The target is an EthD domain-containing protein from Chloroflexota.

Target sequence: MARISPGAARHMYKMIFGAKRKAGMSRDEFGRYWTTTHADKARKVPGIKRYVINLAPDLSGSGREMAYDGFAEAWFETEEDMRASNRSPELRIVLDDEPNLFDLSTRFSVIVQEHVIIE

Starting design, a nanobody numbered sequentially from its first residue: QVQLQESGGGLVQAGGSLRLSCAASGSTISNYNVGWYRQAPGKEREFVATIFKGGGTYYADSVKGRFTISRDNAKNTVYLQMNSLKPEDTAVYYCAVGFFVGYLGPDFYYYWGQGTQVTVSS

A model of the two together, with the target as the first chain:
Amino acid sequence: MARISPGAARHMYKMIFGAKRKAGMSRDEFGRYWTTTHADKARKVPGIKRYVINLAPDLSGSGREMAYDGFAEAWFETEEDMRASNRSPELRIVLDDEPNLFDLSTRFSVIVQEHVIIE
Amino acid sequence: QVQLQESGGGLVQAGGSLRLSCAASGSTISNYNVGWYRQAPGKEREFVATIFKGGGTYYADSVKGRFTISRDNAKNTVYLQMNSLKPEDTAVYYCAVGFFVGYLGPDFYYYWGQGTQVTVSS
């Protein structure tokens, strides 16, 4: 596991987004759309230091309904970078695309700062 | 792409009341946090009130007790009831939507209406 230098622990800002896929979309369609079409729009958003899409696996093997189908994480080096990113027209393009893959009634977004406990 | 239309502004005597409306189209307003902001001439845009997606409300200290934000999901509309108006409340009032939990700054709001003028005469 890669170690984070002491300087990297200066509590970078992170946005965490989560949602369920929209009705009528299969898990495979959702994963492909998010990691290709939607992600291509997200790549253009300025100020993001790191961006990760986390697809929820079916750990039960039963296909049980899950509360969330995945989570995205975006890291920003500074608060100013995060605020400028949030104002960008590129982010609005990403937000306009969300109804094509997410159930917006389930959507949440939070801003956090990381405190790494185990490296 | 949510679109927002403010209405209900106008000229009112100090001590009077107005009710602003923010009607949304293109999306369901209850999927968002909805905030009111205002900008007086020569000043920065300032926070007035927010109703969060979950229904919680928050007010700027300068309006607390006088203004009430509410949501009517059937009409896809958010309201700002403004009572006991003061000349200091004179501004262009904007509604805006965002989705970040617990953040009130205008940088966390993506779609903005065009604004409605409120003028409070003494």

The structures and the changes in binding described here were all computed, not measured, so whether any of these designs really binds is unknown.

### Design 1: Tyr32→Phe

With the starting design as the reference, Tyr32 in CDR1, the first of the nanobody's three binding loops, was replaced by Phe. Predicted affinity was about unchanged. Tyr32 made only slight contact with the target's Leu104, and Phe32 made equally slight contact with the target's Arg107. The substitution removed one hydroxyl and kept the aromatic ring, so that hydroxyl probably contributed little. The starting design remained the reference.

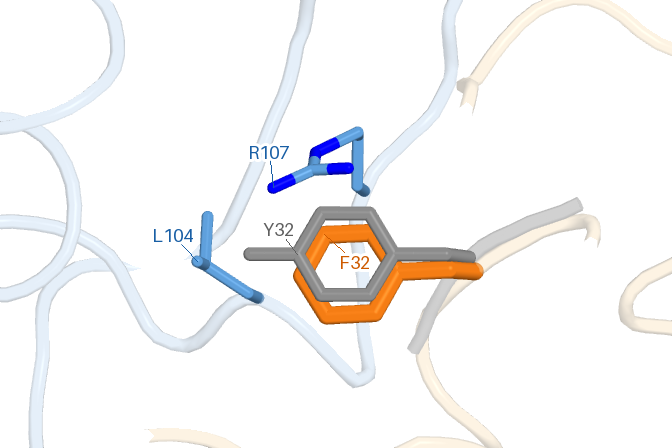
Tyr32→Phe, with the old side chain in gray, the new one in orange, and the target's Leu104 and Arg107 in blue. Dashes in these pictures mark polar contacts in a single prediction; a bond that most other predictions lack is treated as absent in the text.

### Design 2: Asn31→Lys

The neighboring CDR1 residue, Asn31, was replaced by Lys. The design was predicted to bind more weakly than the reference. Asn31 had rested against the target's Leu104, whereas the model could not place Lys31 with confidence. A likely reason is that a charged side chain is a poor partner for the greasy Leu104. The reference did not change.

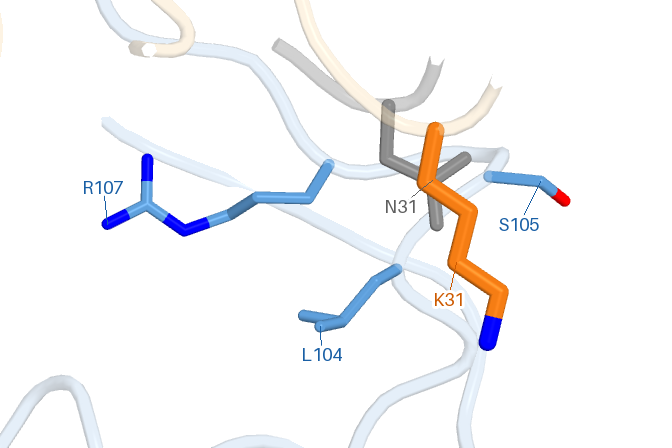
Asn31→Lys, shown with the target's Leu104, Ser105 and Arg107.

### Design 3: Ile29→Val

Also in CDR1, Ile29 gave way to Val, a side chain one carbon shorter. In silico, the design performed about as well as the reference. Neither Ile29 nor Val29 held a steady contact with the target. Two CDR3 residues of the binder did gain contacts, Phe108 with the target's Asn86 and Tyr110 with its Arg92, but with no clear change in predicted binding. The reference stayed in place.

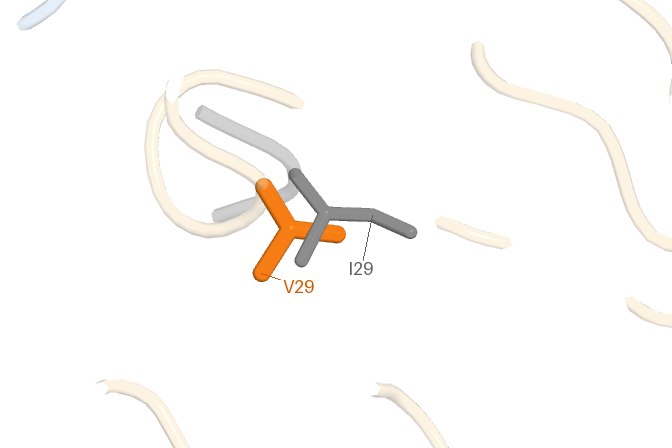
Ile29→Val, a position with no target residue close enough to be drawn.

### Design 4: Phe99→Asp and Tyr111→Leu

Two substitutions were made together in CDR3, the long third loop: Phe99→Asp and Tyr111→Leu. Together they were expected to reduce affinity. In the reference, Phe99 lay against the target's Arg107, while Tyr111 packed on Arg92 and hydrogen-bonded to Asp96. Neither replacement could be positioned confidently. Both aromatic rings were lost, which may explain the decline, but the pair does not show which loss mattered more. The reference was kept.

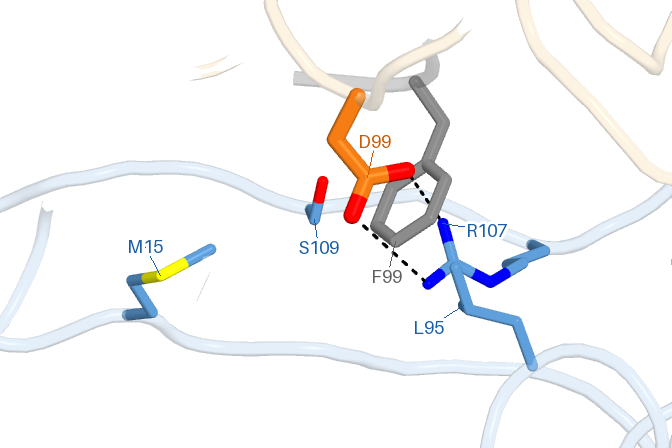
Phe99→Asp, shown with the target's Met15, Leu95, Arg107 and Ser109.

### Design 5: Asp107→Gln

Asp107, further along CDR3, was replaced by Gln, which is similar in character but uncharged. Predicted affinity fell sharply. Asp107 had formed salt bridges with two target residues, Arg83 and Arg87, and the model found no reliable position for Gln107. The probable cause is the lost negative charge, since a neutral side chain cannot form a salt bridge with either arginine. The reference still stood.

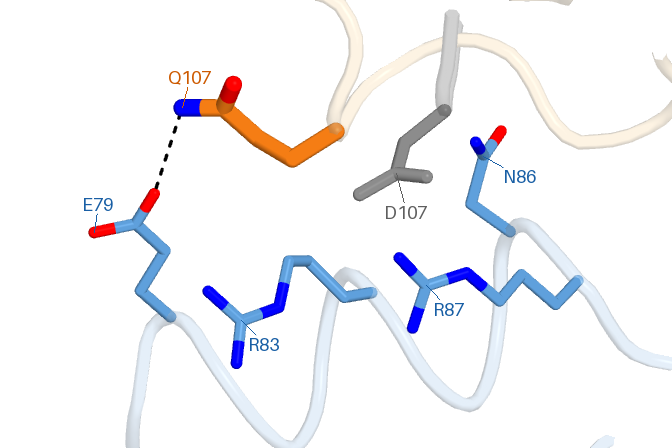
Asp107→Gln, shown with the target's Glu79, Arg83, Asn86 and Arg87.

### Design 6: Asn31→Tyr

Position 31 in CDR1 was revisited, this time with Tyr in place of Asn. This design outperformed the reference in silico. Tyr31 kept the contact with the target's Leu104 and added one with Ser105. Elsewhere, the binder's Gln1 came to rest on the target's Pro99, and Tyr111 gained packing on Leu95 and a hydrogen bond to the backbone of Asp96. The larger aromatic side chain probably covers more of the surface around Leu104 than Asn31 did. This design became the new reference, carrying Tyr31 forward.

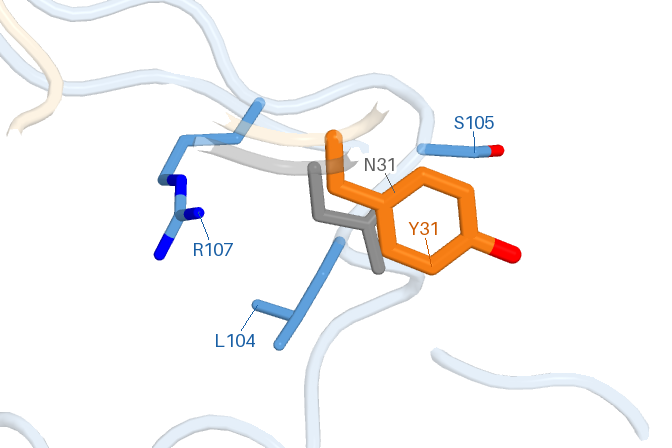
Asn31→Tyr, shown with the target's Leu104, Ser105 and Arg107.

### Design 7: Tyr31→Arg and Asp107→Phe

One substitution in CDR1, Tyr31→Arg, was paired with one in CDR3, Asp107→Phe. The pair was predicted to bind much more weakly than the reference. Tyr31 had packed on the target's Leu104 and Ser105, and Asp107 had bridged Arg83 and Arg87; neither new residue could be placed with confidence. Losing the negative charge at 107 is a plausible contributor, in keeping with the Gln107 result, but the share due to Arg31 cannot be separated. The reference was unchanged.

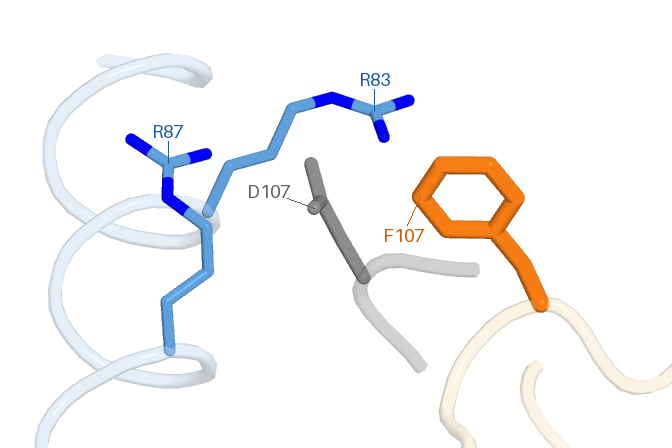
Asp107→Phe, with the variant laid onto the earlier design's pose, beside the target's Arg83 and Arg87.

### Design 8: Phe108→Gln

In CDR3, Phe108 was replaced by the polar residue Gln. The substitution was expected to hurt binding. Phe108 had packed on the target's Met82, Arg83 and Ile111, and Gln108 held no steady contact. Nearby, the binder's Tyr103 left Ile111 and instead packed on and hydrogen-bonded to Arg83, while Phe100 lost its contact with Val110. The new polar contacts apparently did not make up for the missing aromatic ring. The reference remained as before.

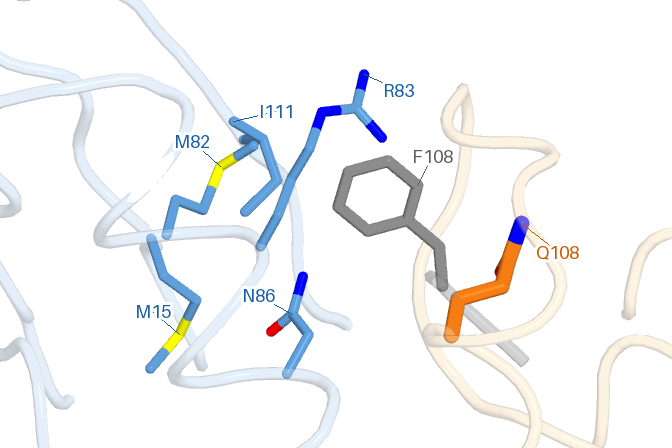
Phe108→Gln, shown with the target's Met15, Met82, Arg83, Asn86 and Ile111.

### Design 9: Val101→Ile and Tyr103→Trp

Two CDR3 residues were enlarged at once, Val101 to Ile and Tyr103 to Trp. The design underperformed the reference in silico by a wide margin. Tyr103 had packed on the target's Ile111, while the side chain of Val101 had no steady contact. Neither larger residue was placed confidently. Added bulk in this part of the loop may be poorly tolerated, though the pair does not reveal which substitution was responsible. The reference held.

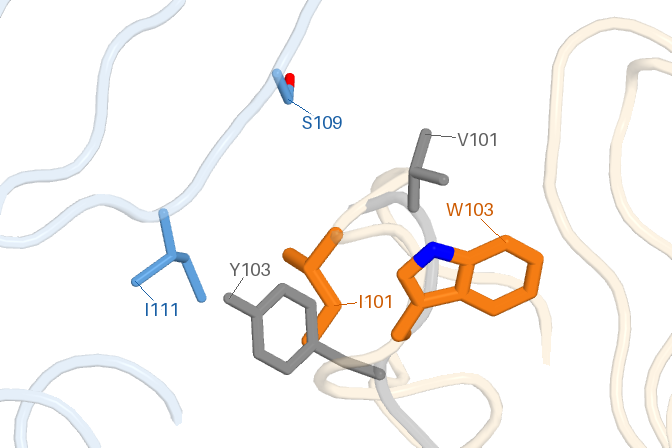
Val101→Ile and Tyr103→Trp, with the variant laid onto the earlier design's pose, beside the target's Ser109 and Ile111.

### Design 10: Lys53→Arg

Lys53, in the second binding loop, CDR2, was replaced by Arg, another positively charged residue. The substitution was expected to enhance affinity. Its own contacts barely explain why: Lys53 and Arg53 alike hydrogen-bonded to the backbone of the target's Ser105 and Arg107. Changes elsewhere were mixed. The binder's Asp107 regained packing on the target's Arg83 and its Tyr110 packed on Arg92, but Tyr103 lost Ile111 and Gln1 lost Pro99. The design became the reference, now with Tyr31 and Arg53.

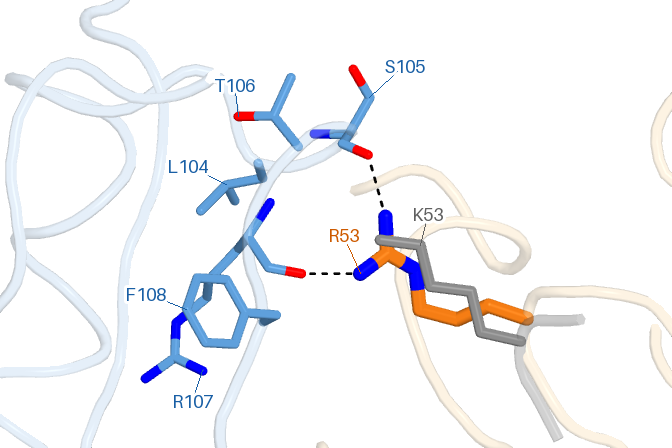
Lys53→Arg, shown with the target's Leu104, Ser105, Thr106, Arg107 and Phe108.

### Design 11: Phe100→Pro and Tyr111→Phe

Two CDR3 aromatics were altered together, Phe100 to Pro and Tyr111 to Phe. Predicted affinity fell. Phe100 had packed on the target's Met15, Ser109, Val110 and Ile111, but Pro100 only grazed Ser109. Phe111 gave up Tyr111's hydrogen bond to Asp96, although it packed on Arg92 and Leu95. The loss of aromatic surface at 100 is a reasonable suspect, but the two effects were not separated. The reference was retained.

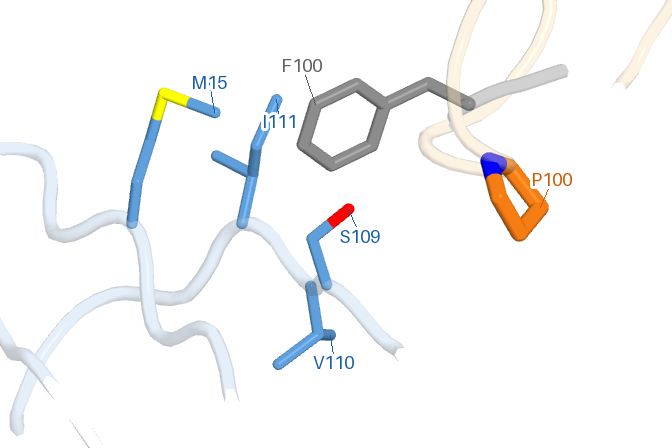
Phe100→Pro, shown with the target's Met15, Ser109, Val110 and Ile111.

### Design 12: Phe99→Gln

At position 99 in CDR3, Phe was replaced by Gln, this time with no other substitution. The design was predicted to bind more weakly. Gln99 was not short of contacts: it still packed on the target's Arg107, as Phe99 had, and added hydrogen bonds to Arg107 and Ser109. The binder's Tyr110, however, lost its packing on Arg92. The aromatic ring at 99 seems to be worth more here than the extra hydrogen bonds. The reference kept its place.

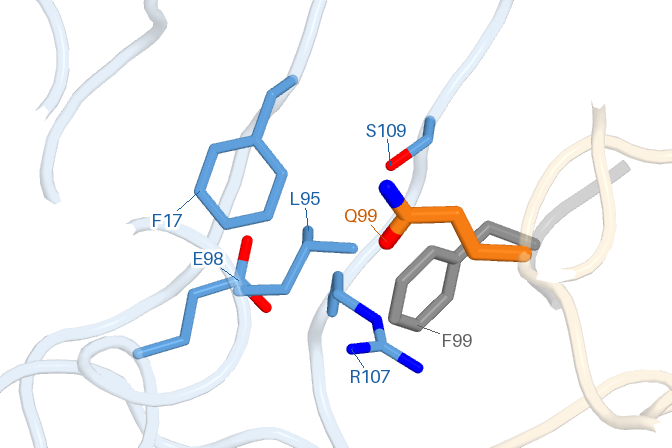
Phe99→Gln, shown with the target's Phe17, Leu95, Glu98, Arg107 and Ser109.

### Design 13: Gly105→Asp

Gly105, a CDR3 residue with no side chain beyond a hydrogen, was replaced by Asp. The design was predicted to bind more tightly than the reference. Gly105 had made no steady contact, whereas Asp105 formed a salt bridge with the target's Arg83. The binder's Gln1 also gained hydrogen bonds to Glu98 and to the backbone of Leu95, while its Phe108 lost contact with Asn86. The new negative charge opposite an arginine is the likely source of the gain. The reference now carried Tyr31, Arg53 and Asp105.

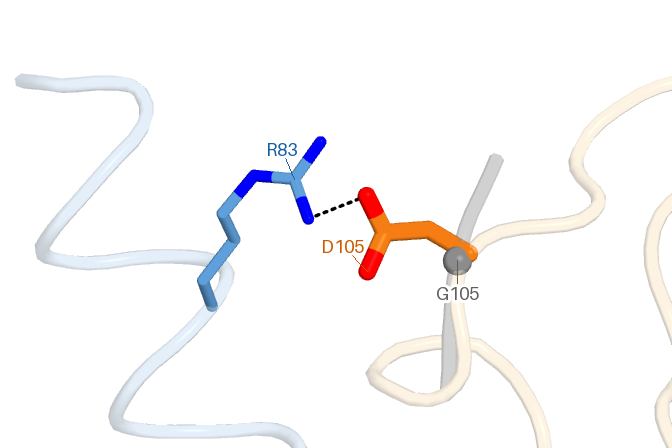
Gly105→Asp, shown with the target's Arg83.

### Design 14: Tyr32→Arg

Position 32 in CDR1 was tested again, with Arg replacing Tyr. Predicted affinity fell by a large margin. The direct contacts hardly account for this, because Tyr32 had only brushed the target's Leu104 and Arg107, and Arg32 still brushed Leu104. At the other end of the binder's contacts, Gln1 lost its hydrogen bonds to Leu95 and Glu98. One possible reason is repulsion between Arg32 and the target's Arg107, which would also fit the neutral Phe32 having been tolerated. The reference was not replaced.

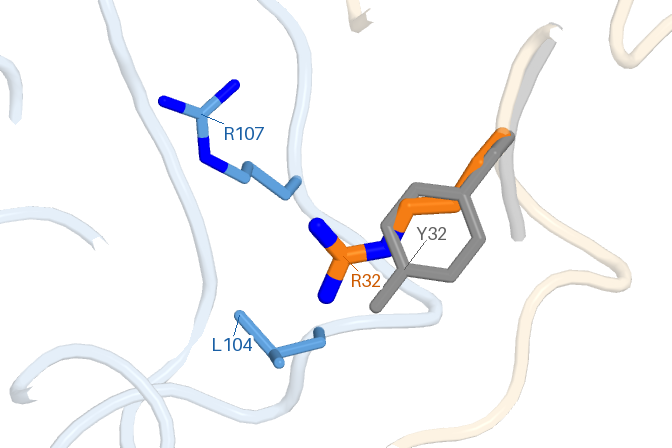
Tyr32→Arg, shown with the target's Leu104 and Arg107.

### Design 15: Phe108→Asn

Phe108 in CDR3 was exchanged for Asn, a small polar residue. The substitution was expected to hurt binding severely. The ring of Phe108 had packed on the target's Met82, Arg83 and Ile111, and Asn108 could not be placed reliably. As with Gln108, the likely problem is a polar side chain where a large hydrophobic one had been. The reference carried on unchanged.

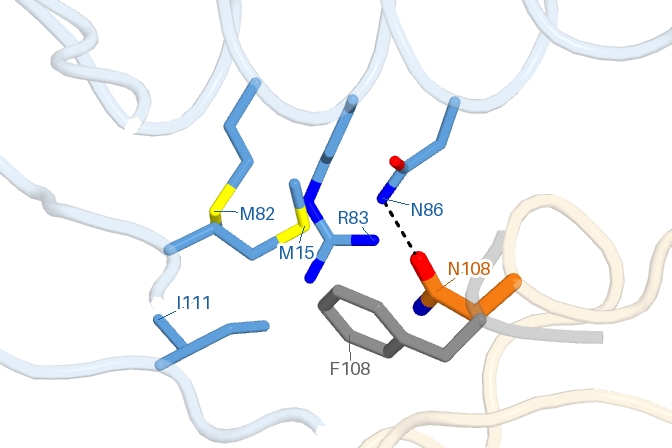
Phe108→Asn, shown with the target's Met15, Met82, Arg83, Asn86 and Ile111.

### Design 16: Leu104→Val and Pro106→Glu

The two CDR3 residues flanking Asp105 were substituted together: Leu104→Val and Pro106→Glu. This design outperformed the reference in silico. None of the four side chains, old or new, held a steady contact with the target. Phe108 of the binder gained packing on Met15 and Asn86, while the backbone hydrogen bond from Asp107 to Asn86 was lost. These contacts do not settle why the prediction improved, or which substitution was responsible. Both were carried forward.

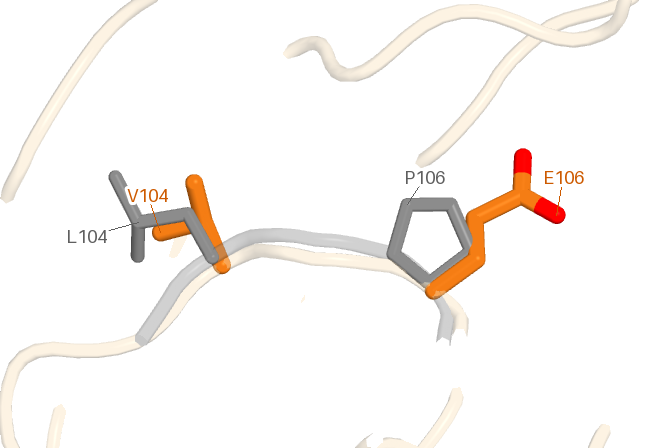
Leu104→Val and Pro106→Glu, positions with no target residue close enough to be drawn.

### The final design

Design 16 was the best overall, and its predicted affinity was far above that of the starting design. It combines Tyr31, Arg53, Val104, Asp105 and Glu106.

Final design: QVQLQESGGGLVQAGGSLRLSCAASGSTISYYNVGWYRQAPGKEREFVATIFRGGGTYYADSVKGRFTISRDNAKNTVYLQMNSLKPEDTAVYYCAVGFFVGYVDEDFYYYWGQGTQVTVSS

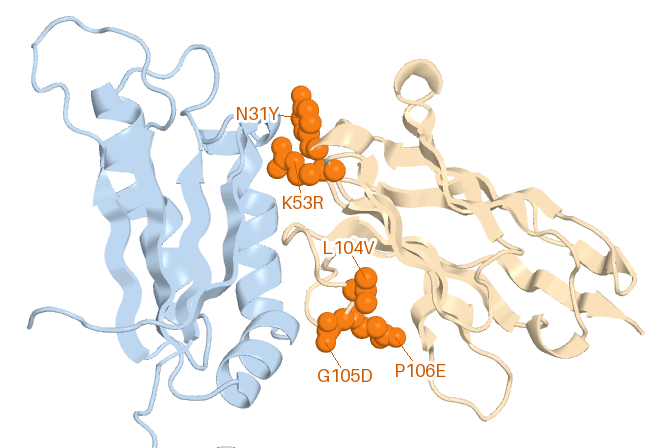
The whole final complex, with the target in pale blue, the binder in pale orange, and the side chains that differ from the start as orange spheres.

### What this target wants from a binder

The predictions favor a CDR3 that pairs acidic residues with aromatic ones. The target's Arg83 and Arg87 call for negative charge: Asp107 bridges both, Asp105 adds a second bridge to Arg83, and replacing Asp107 with neutral Gln was costly.

Beside those arginines, the target's Met15, Met82 and Ile111 favor a large aromatic side chain at position 108, where both polar replacements were predicted to be worse. Phe is also favored at 99, against Arg107 and Leu95, even over a Gln that formed hydrogen bonds. Phe100, Tyr103 and Tyr111 appear worth keeping, but more tentatively, because they were changed only alongside other residues. Tyr110, which contacts Asn86, Leu91 and Leu95, was never varied.

In CDR1, position 31 favors Tyr against Leu104 and Ser105. Positive charge is best avoided there and at 32, where Phe was tolerated but Arg was not. In CDR2, by contrast, a positive side chain suits position 53, where it reaches the backbone of Ser105 and Arg107, and Arg was preferred to Lys. The gain from Val104 and Glu106 remains a joint one, without a clear explanation in the contacts.